# Lab notebook: an antibody Fv against an Enterobacterales DUF4180 domain-containing protein

## The starting design

The target is a DUF4180 domain-containing protein from Enterobacterales; the sequence shown may be one domain of it. The binder is an antibody Fv, with heavy-chain residues marked H: and light-chain residues marked L:. Numbering runs sequentially along each chain, not by an antibody scheme. Everything here is computed: binding effects are inferred from modelled complexes, and nothing is measured.

Target sequence: MSYAVQQIHDLCLVVFAEAGPMLKDENDVSLFIAPAFEHEAGMIALPVNRLDATFFQLRSGIAGAVLQKFINYRLRVALLGDITPWLAKSNALQDFVREANRGEQVWFLPSLAELEQRLSA

Starting design: VH: QVQLQQPGAELVKPGASVKLSCKASGYTFTDYSIHWVKQRPGRGLEWIGRIDVEFDLIAYNEKFKSKATLQVDKPSSTAYMQLSSLTSEDSAVYYCARSDISGILSFDYWGQGTTLTVSS VL: QAVVTQESALTTSPGETVTLTCRSSTGAVTDGSDVNWVQEKPDHLFTGLIGGTSNRIPGVPARFSGSLIGDKAALTITGGQTEDEAIYFCALRLGKTSVFGGGTKLTVL

The modelled site is mostly helical, with target Glu40 and Arg74 in loops. In CDR-H2, H:Asp52 lies against target Tyr73, H:Glu54 forms a salt bridge with target Lys69, H:Phe55 covers target Val29, Ser30 and Tyr73, and H:Leu57 nestles among target Ala34, Phe37 and Tyr73. In CDR-H3, H:Ile101 touches target Asn72 and Tyr73, while the backbone of H:Ser102 hydrogen-bonds to target Asn72 and Arg74. The light chain adds a backbone hydrogen bond from L:Gly32 and a salt bridge from L:Asp34, both to target Arg74. L:Arg93 sits near that same arginine with like charge, and L:Lys96 lies against target Phe37 and Glu40.

This is the first working design. Each candidate below is compared with the working design of its moment.

## H:I101F

The substitution H:I101F, in CDR-H3, is predicted to be strongly deleterious, so the working design stands. H:Ile101 rests against target Asn72 and Tyr73; with phenylalanine the model no longer settles on a reliable arrangement. The larger aromatic ring may not fit a space that suits isoleucine.

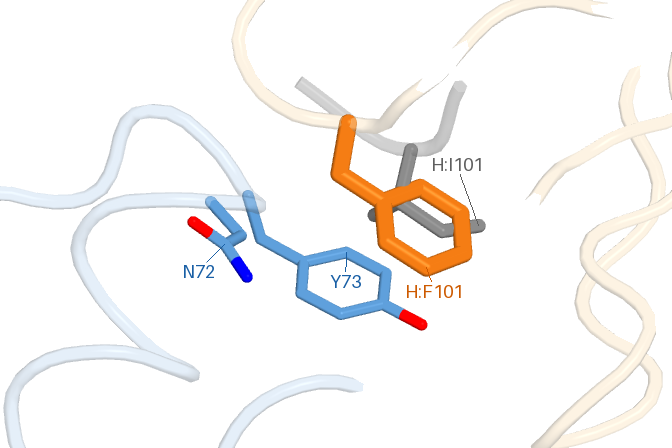
Close-up of H:I101F near target Asn72 and Tyr73, with the old side chain in gray, the new one in orange and the target's residues in blue. Throughout, dashed lines are the polar contacts of just the one model drawn; a bond that most other predictions lack is treated as absent in the text.

## H:F55H/L:D34E

Pairing H:F55H in CDR-H2 with L:D34E in CDR-L1 is predicted to weaken binding greatly, and neither substitution is kept. H:Phe55 covers target Val29, Ser30 and Tyr73, and L:Asp34 bridges to target Arg74. The candidate's placement is too uncertain to compare contacts. Histidine is more polar than phenylalanine and may suit that patch less well, but the pair cannot be separated.

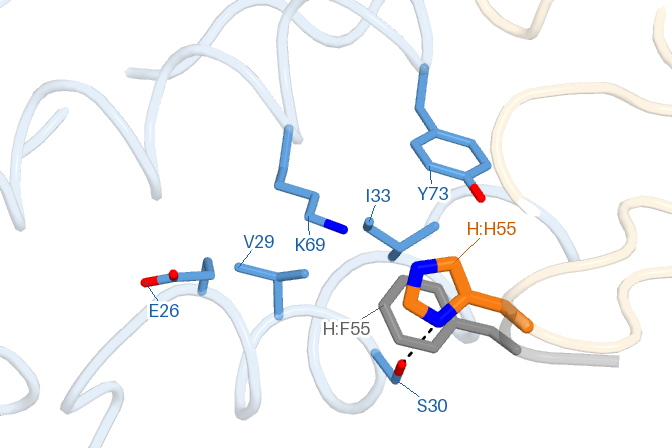
Close-up of H:F55H, with target Val29, Ser30, Ile33, Lys69 and Tyr73 among the residues drawn.

## H:L57W

Computed binding goes down sharply with H:L57W in CDR-H2, and the working design keeps its leucine. H:Leu57 sits among target Ala34, Phe37 and Tyr73. Tryptophan is also largely apolar, so its much greater bulk is the likelier problem; no dependable pose emerges to show where it would go.

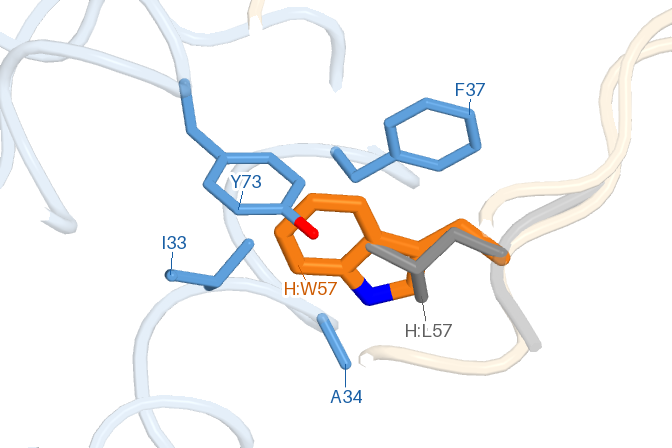
Close-up of H:L57W laid onto the earlier design's pose, with target Ile33, Ala34, Phe37 and Tyr73.

## L:R93K/L:K96N

The CDR-L3 pair L:R93K/L:K96N outperforms the working design in silico, and both substitutions are carried forward. At L:93 one positive side chain replaces another, still close to target Arg74. At L:96, lysine only lies against target Phe37 and Glu40. Asparagine keeps that packing, while its side chain hydrogen-bonds to the backbone of Phe37 and its own backbone to Glu40. These added bonds plausibly help, though the pair is not tested apart.

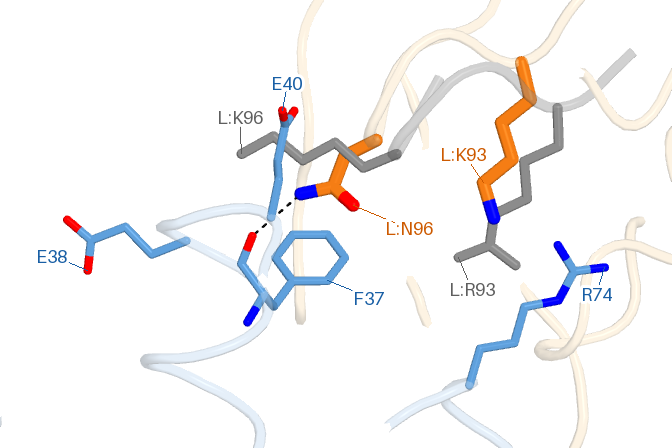
Close-up of L:K96N and L:R93K with target Phe37, Glu38, Glu40 and Arg74.

## L:V29I

L:V29I, in CDR-L1, is predicted to be neutral, and valine stays. Neither side chain has a steady target contact, and the two are similar in size and character. The model does lose the packing of L:Asn96 on target Glu40, without a clear change in predicted binding.

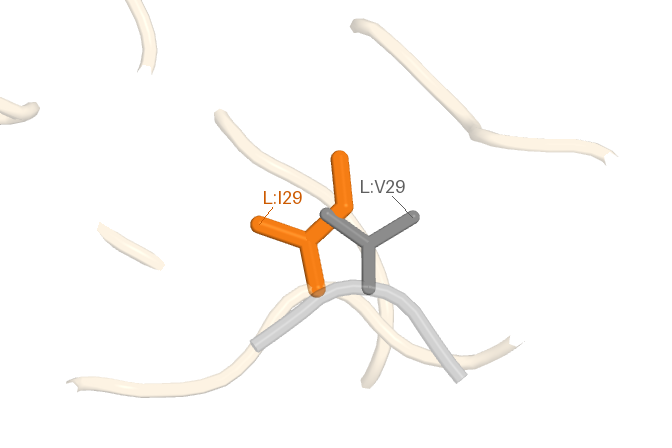
Close-up of L:V29I, with no target residue close enough to be drawn.

## H:E54R

H:E54R, in CDR-H2, is predicted to destabilize the complex severely, so H:Glu54 remains. The glutamate forms a salt bridge with target Lys69. Arginine reverses the charge, and repulsion between two positive groups probably contributes; the model finds no trustworthy arrangement.

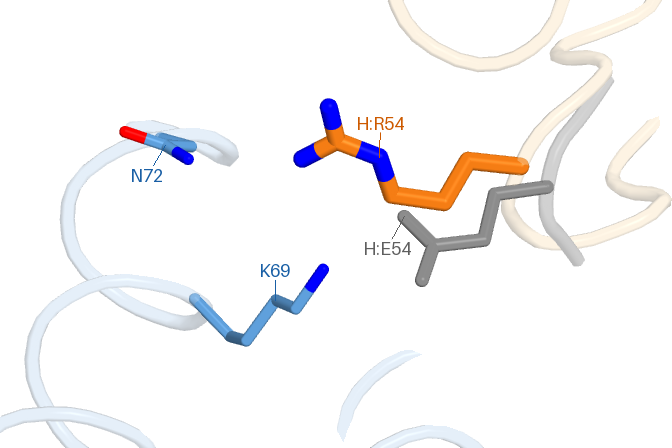
Close-up of H:E54R laid onto the earlier design's pose, with target Lys69 and Asn72.

## H:E54D/H:F55L/H:S102H

This triple, two substitutions in CDR-H2 and one in CDR-H3, underperforms the working design in silico, and none of it is kept. H:Asp54 preserves the salt bridge with target Lys69. H:Leu55 still reaches target Ser30, Ile33 and Tyr73 but gives up Val29, which phenylalanine also covers. H:His102 keeps the backbone hydrogen bond to target Arg74 and adds side-chain contacts with Asn72. The smaller side chain at H:55 may cost some packing, but the loss cannot be assigned to one change.

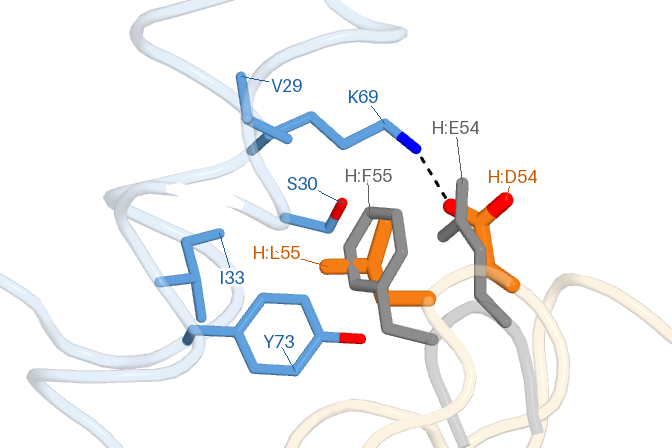
Close-up of H:F55L and H:E54D with target Val29, Ser30, Ile33, Lys69 and Tyr73.

## H:D52L/H:G103L

Together, H:D52L in CDR-H2 and H:G103L in CDR-H3 are predicted to be strongly deleterious, leaving the working design unchanged. H:Asp52 lies against target Tyr73, and H:Gly103 makes only slight contact with target Arg74. One substitution removes a charge and the other adds bulk; either could be at fault, and the unsettled model does not say which.

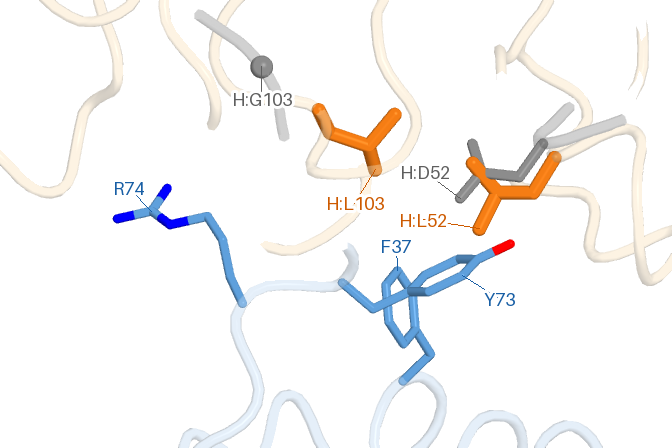
Close-up of H:D52L and H:G103L with target Phe37, Tyr73 and Arg74.

## H:I101V/L:D34F

H:I101V in CDR-H3, combined with L:D34F in CDR-L1, leaves computed binding about level, so neither is adopted. H:Val101 touches target Asn72 as well as Tyr73, where the working design's isoleucine reaches only Tyr73. L:Phe34, being uncharged, loses the salt bridge with target Arg74 and merely grazes it. A gain and a loss may offset each other, but the pair cannot show this.

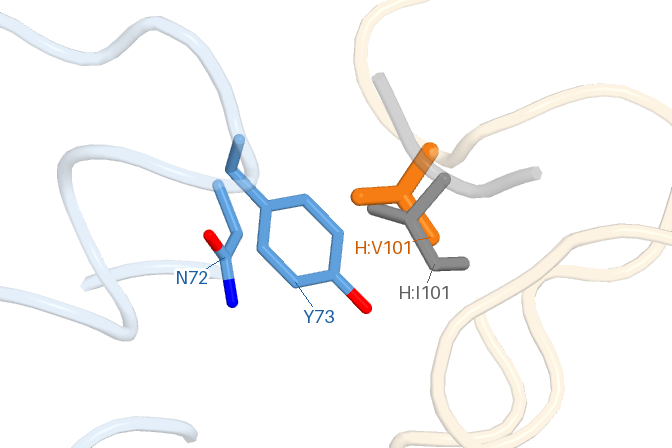
Close-up of H:I101V with target Asn72 and Tyr73.

## H:I101V/H:I104E/L:S33H

The triple H:I101V/H:I104E/L:S33H is predicted to strengthen binding, and all three substitutions enter the working design. In CDR-H3, H:Val101 again touches target Asn72 and Tyr73, and H:Glu104 forms a salt bridge with target Arg74 where isoleucine had no steady contact. In CDR-L1, L:His33 makes no steady target contact, as with serine before it. The new opposite-charge pairing is a plausible contributor, not a proven one.

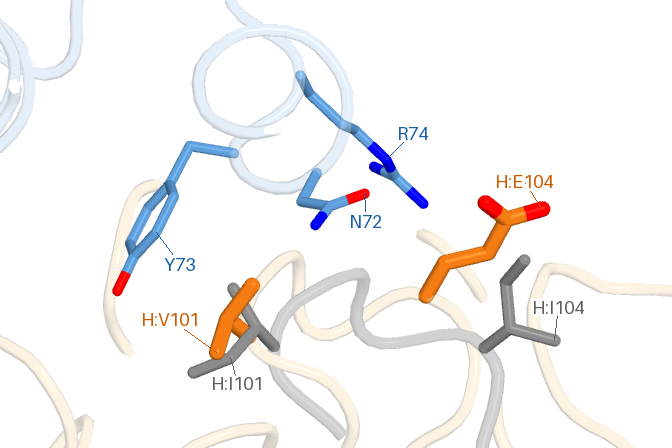
Close-up of H:I101V and H:I104E with target Asn72, Tyr73 and Arg74.

## L:G95Q/L:N96V

L:G95Q/L:N96V, both in CDR-L3, sends computed binding down steeply, and the working design holds. L:Gly95 only brushes target Glu40, but L:Asn96 bonds to and packs against target Phe37 and Glu40. Valine's side chain cannot hydrogen-bond, which may matter here; the added glutamine clouds the comparison, and the pose is unreliable.

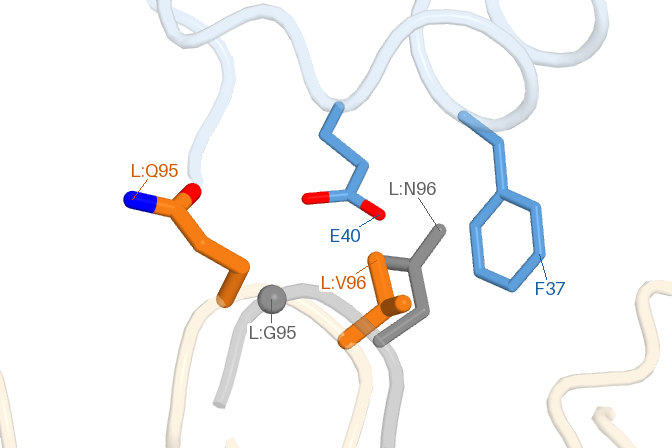
Close-up of L:N96V and L:G95Q with target Phe37 and Glu40.

## L:N96S

On its own, L:N96S in CDR-L3 is predicted to weaken binding greatly, so asparagine stays. L:Ser96 retains the backbone hydrogen bond to target Glu40 but loses the side-chain bond to the backbone of Phe37 and the packing on both residues. Serine is polar too, so its smaller size is the likelier reason.

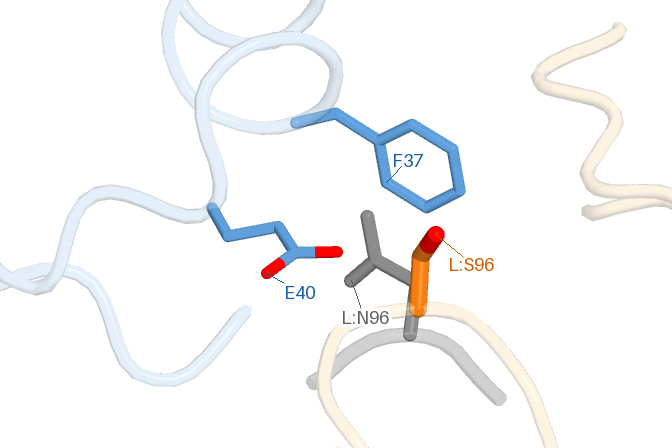
Close-up of L:N96S with target Phe37 and Glu40.

## H:L57N/H:A59S/L:D34K

This triple, with two substitutions in CDR-H2 and one in CDR-L1, is predicted to be strongly deleterious, and the working design is retained. H:Leu57 packs among target Ala34, Phe37 and Tyr73, H:Ala59 touches Phe37, and L:Asp34 bridges to Arg74. The candidate has no dependable pose. Polar groups in an apolar pocket and a lysine facing an arginine are both plausible faults, but they arrive together.

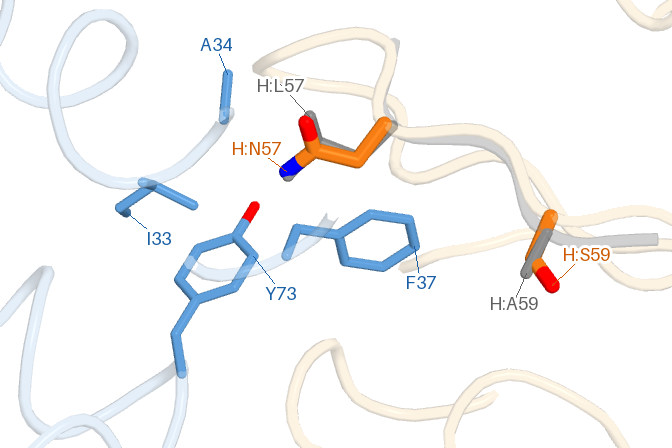
Close-up of H:L57N and H:A59S with target Ile33, Ala34, Phe37 and Tyr73.

## H:S99G

H:S99G, at the start of CDR-H3, is predicted to be beneficial and joins the working design. Neither serine nor glycine has a steady target contact. Elsewhere, H:Asp52 gains a hydrogen bond to target Tyr73. The substitution is isolated, so the predicted gain belongs to it, but the contacts do not show how it arises.

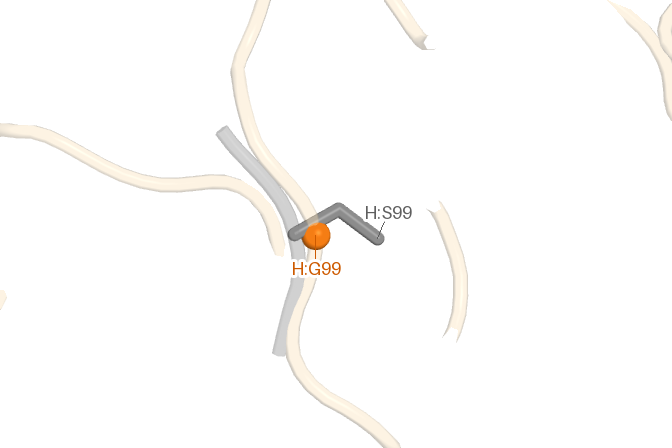
Close-up of H:S99G, with no target residue close enough to be drawn.

## L:D31E

L:D31E, in CDR-L1, makes no clear difference to computed binding, and aspartate stays. Both residues are acidic and neither steadily touches the target, which is consistent with a neutral result.

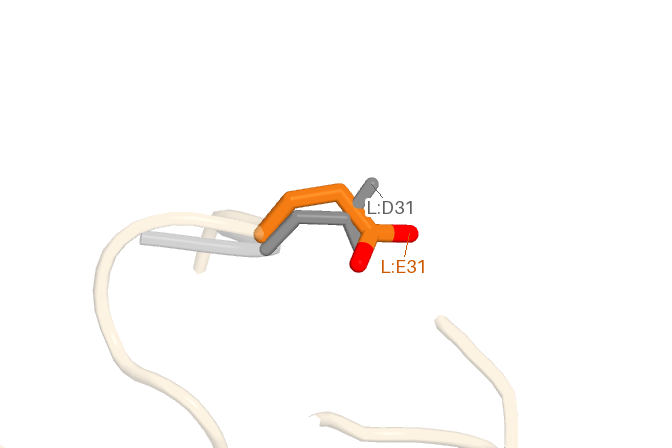
Close-up of L:D31E, with no target residue close enough to be drawn.

## H:V101I

Returning H:101 to isoleucine with H:V101I is predicted to weaken binding, so valine remains. H:Val101 touches target Asn72 and Tyr73; H:Ile101 keeps only Tyr73, and the hydrogen bond from H:Asp52 to that tyrosine disappears. The smaller side chain appears to fit better here.

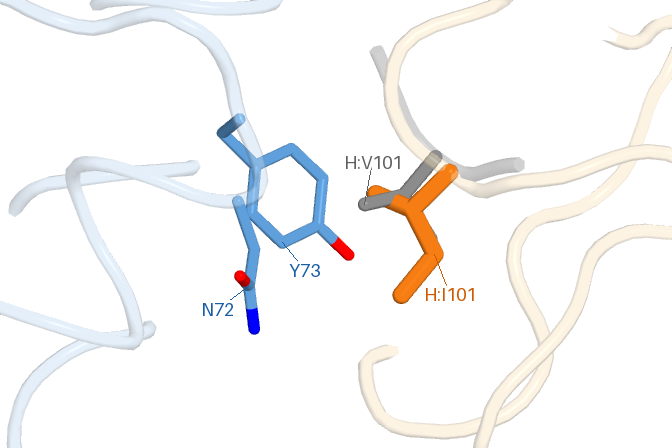
Close-up of H:V101I with target Asn72 and Tyr73.

## H:S33V/H:L105I

H:S33V in CDR-H1 with H:L105I in CDR-H3 is predicted to stabilize the complex further, and both are carried forward. None of the old or new side chains has a steady target contact, and H:Leu57 even loses its packing on target Tyr73. The contacts leave the improvement unexplained, and the pair is not separated.

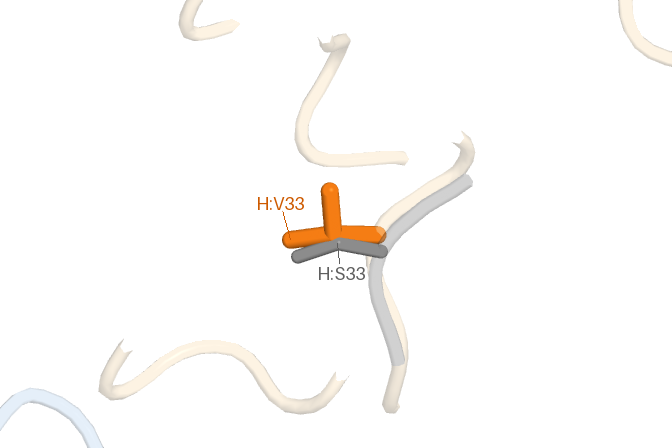
Close-up of H:S33V, with no target residue close enough to be drawn.

## The final design

The last working design is the overall best, and it far outperforms the starting design in silico. It carries H:S33V/H:S99G/H:I101V/H:I104E/H:L105I and L:S33H/L:R93K/L:K96N.

Final design: VH: QVQLQQPGAELVKPGASVKLSCKASGYTFTDYVIHWVKQRPGRGLEWIGRIDVEFDLIAYNEKFKSKATLQVDKPSSTAYMQLSSLTSEDSAVYYCARGDVSGEISFDYWGQGTTLTVSS VL: QAVVTQESALTTSPGETVTLTCRSSTGAVTDGHDVNWVQEKPDHLFTGLIGGTSNRIPGVPARFSGSLIGDKAALTITGGQTEDEAIYFCALKLGNTSVFGGGTKLTVL

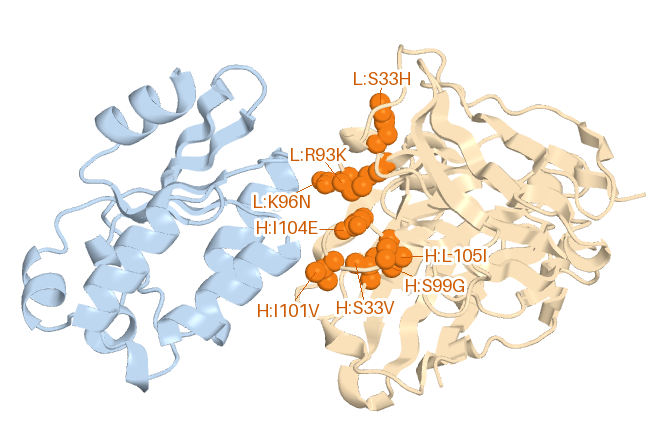
The whole final complex, with the target in pale blue, the binder in pale orange and the side chains that differ from the start as orange spheres.

## What this target wants from a binder

The predictions favor an apolar, medium-sized residue at H:57 against target Ala34 and Phe37: tryptophan fails alone, and asparagine fails within a group. At H:101, beside target Asn72 and Tyr73, they favor compact valine over isoleucine, and phenylalanine fares far worse than isoleucine.

Target Lys69 calls for an acid at H:54. Arginine there is strongly unfavorable, while aspartate keeps the salt bridge within a weaker triple, so glutamate's advantage over it is unproven. Phenylalanine at H:55 and aspartate at H:52 remain the best-supported choices, though their replacements were tried only in combinations.

At L:96, asparagine suits target Phe37 and Glu40 through both hydrogen bonding and packing. Serine is too little by itself, and valine fails alongside another change. Near target Arg74, acids at L:34 and H:104 make sensible charge pairs, but neither is shown to be essential: phenylalanine at L:34 is tolerated in one pair. The positive charge at L:93 remains an untested concern.

The predictions advise against oversized aromatics at H:57 and H:101, and positive charge at H:54. They also suggest looking beyond direct contacts, since glycine at H:99 helps without touching the target.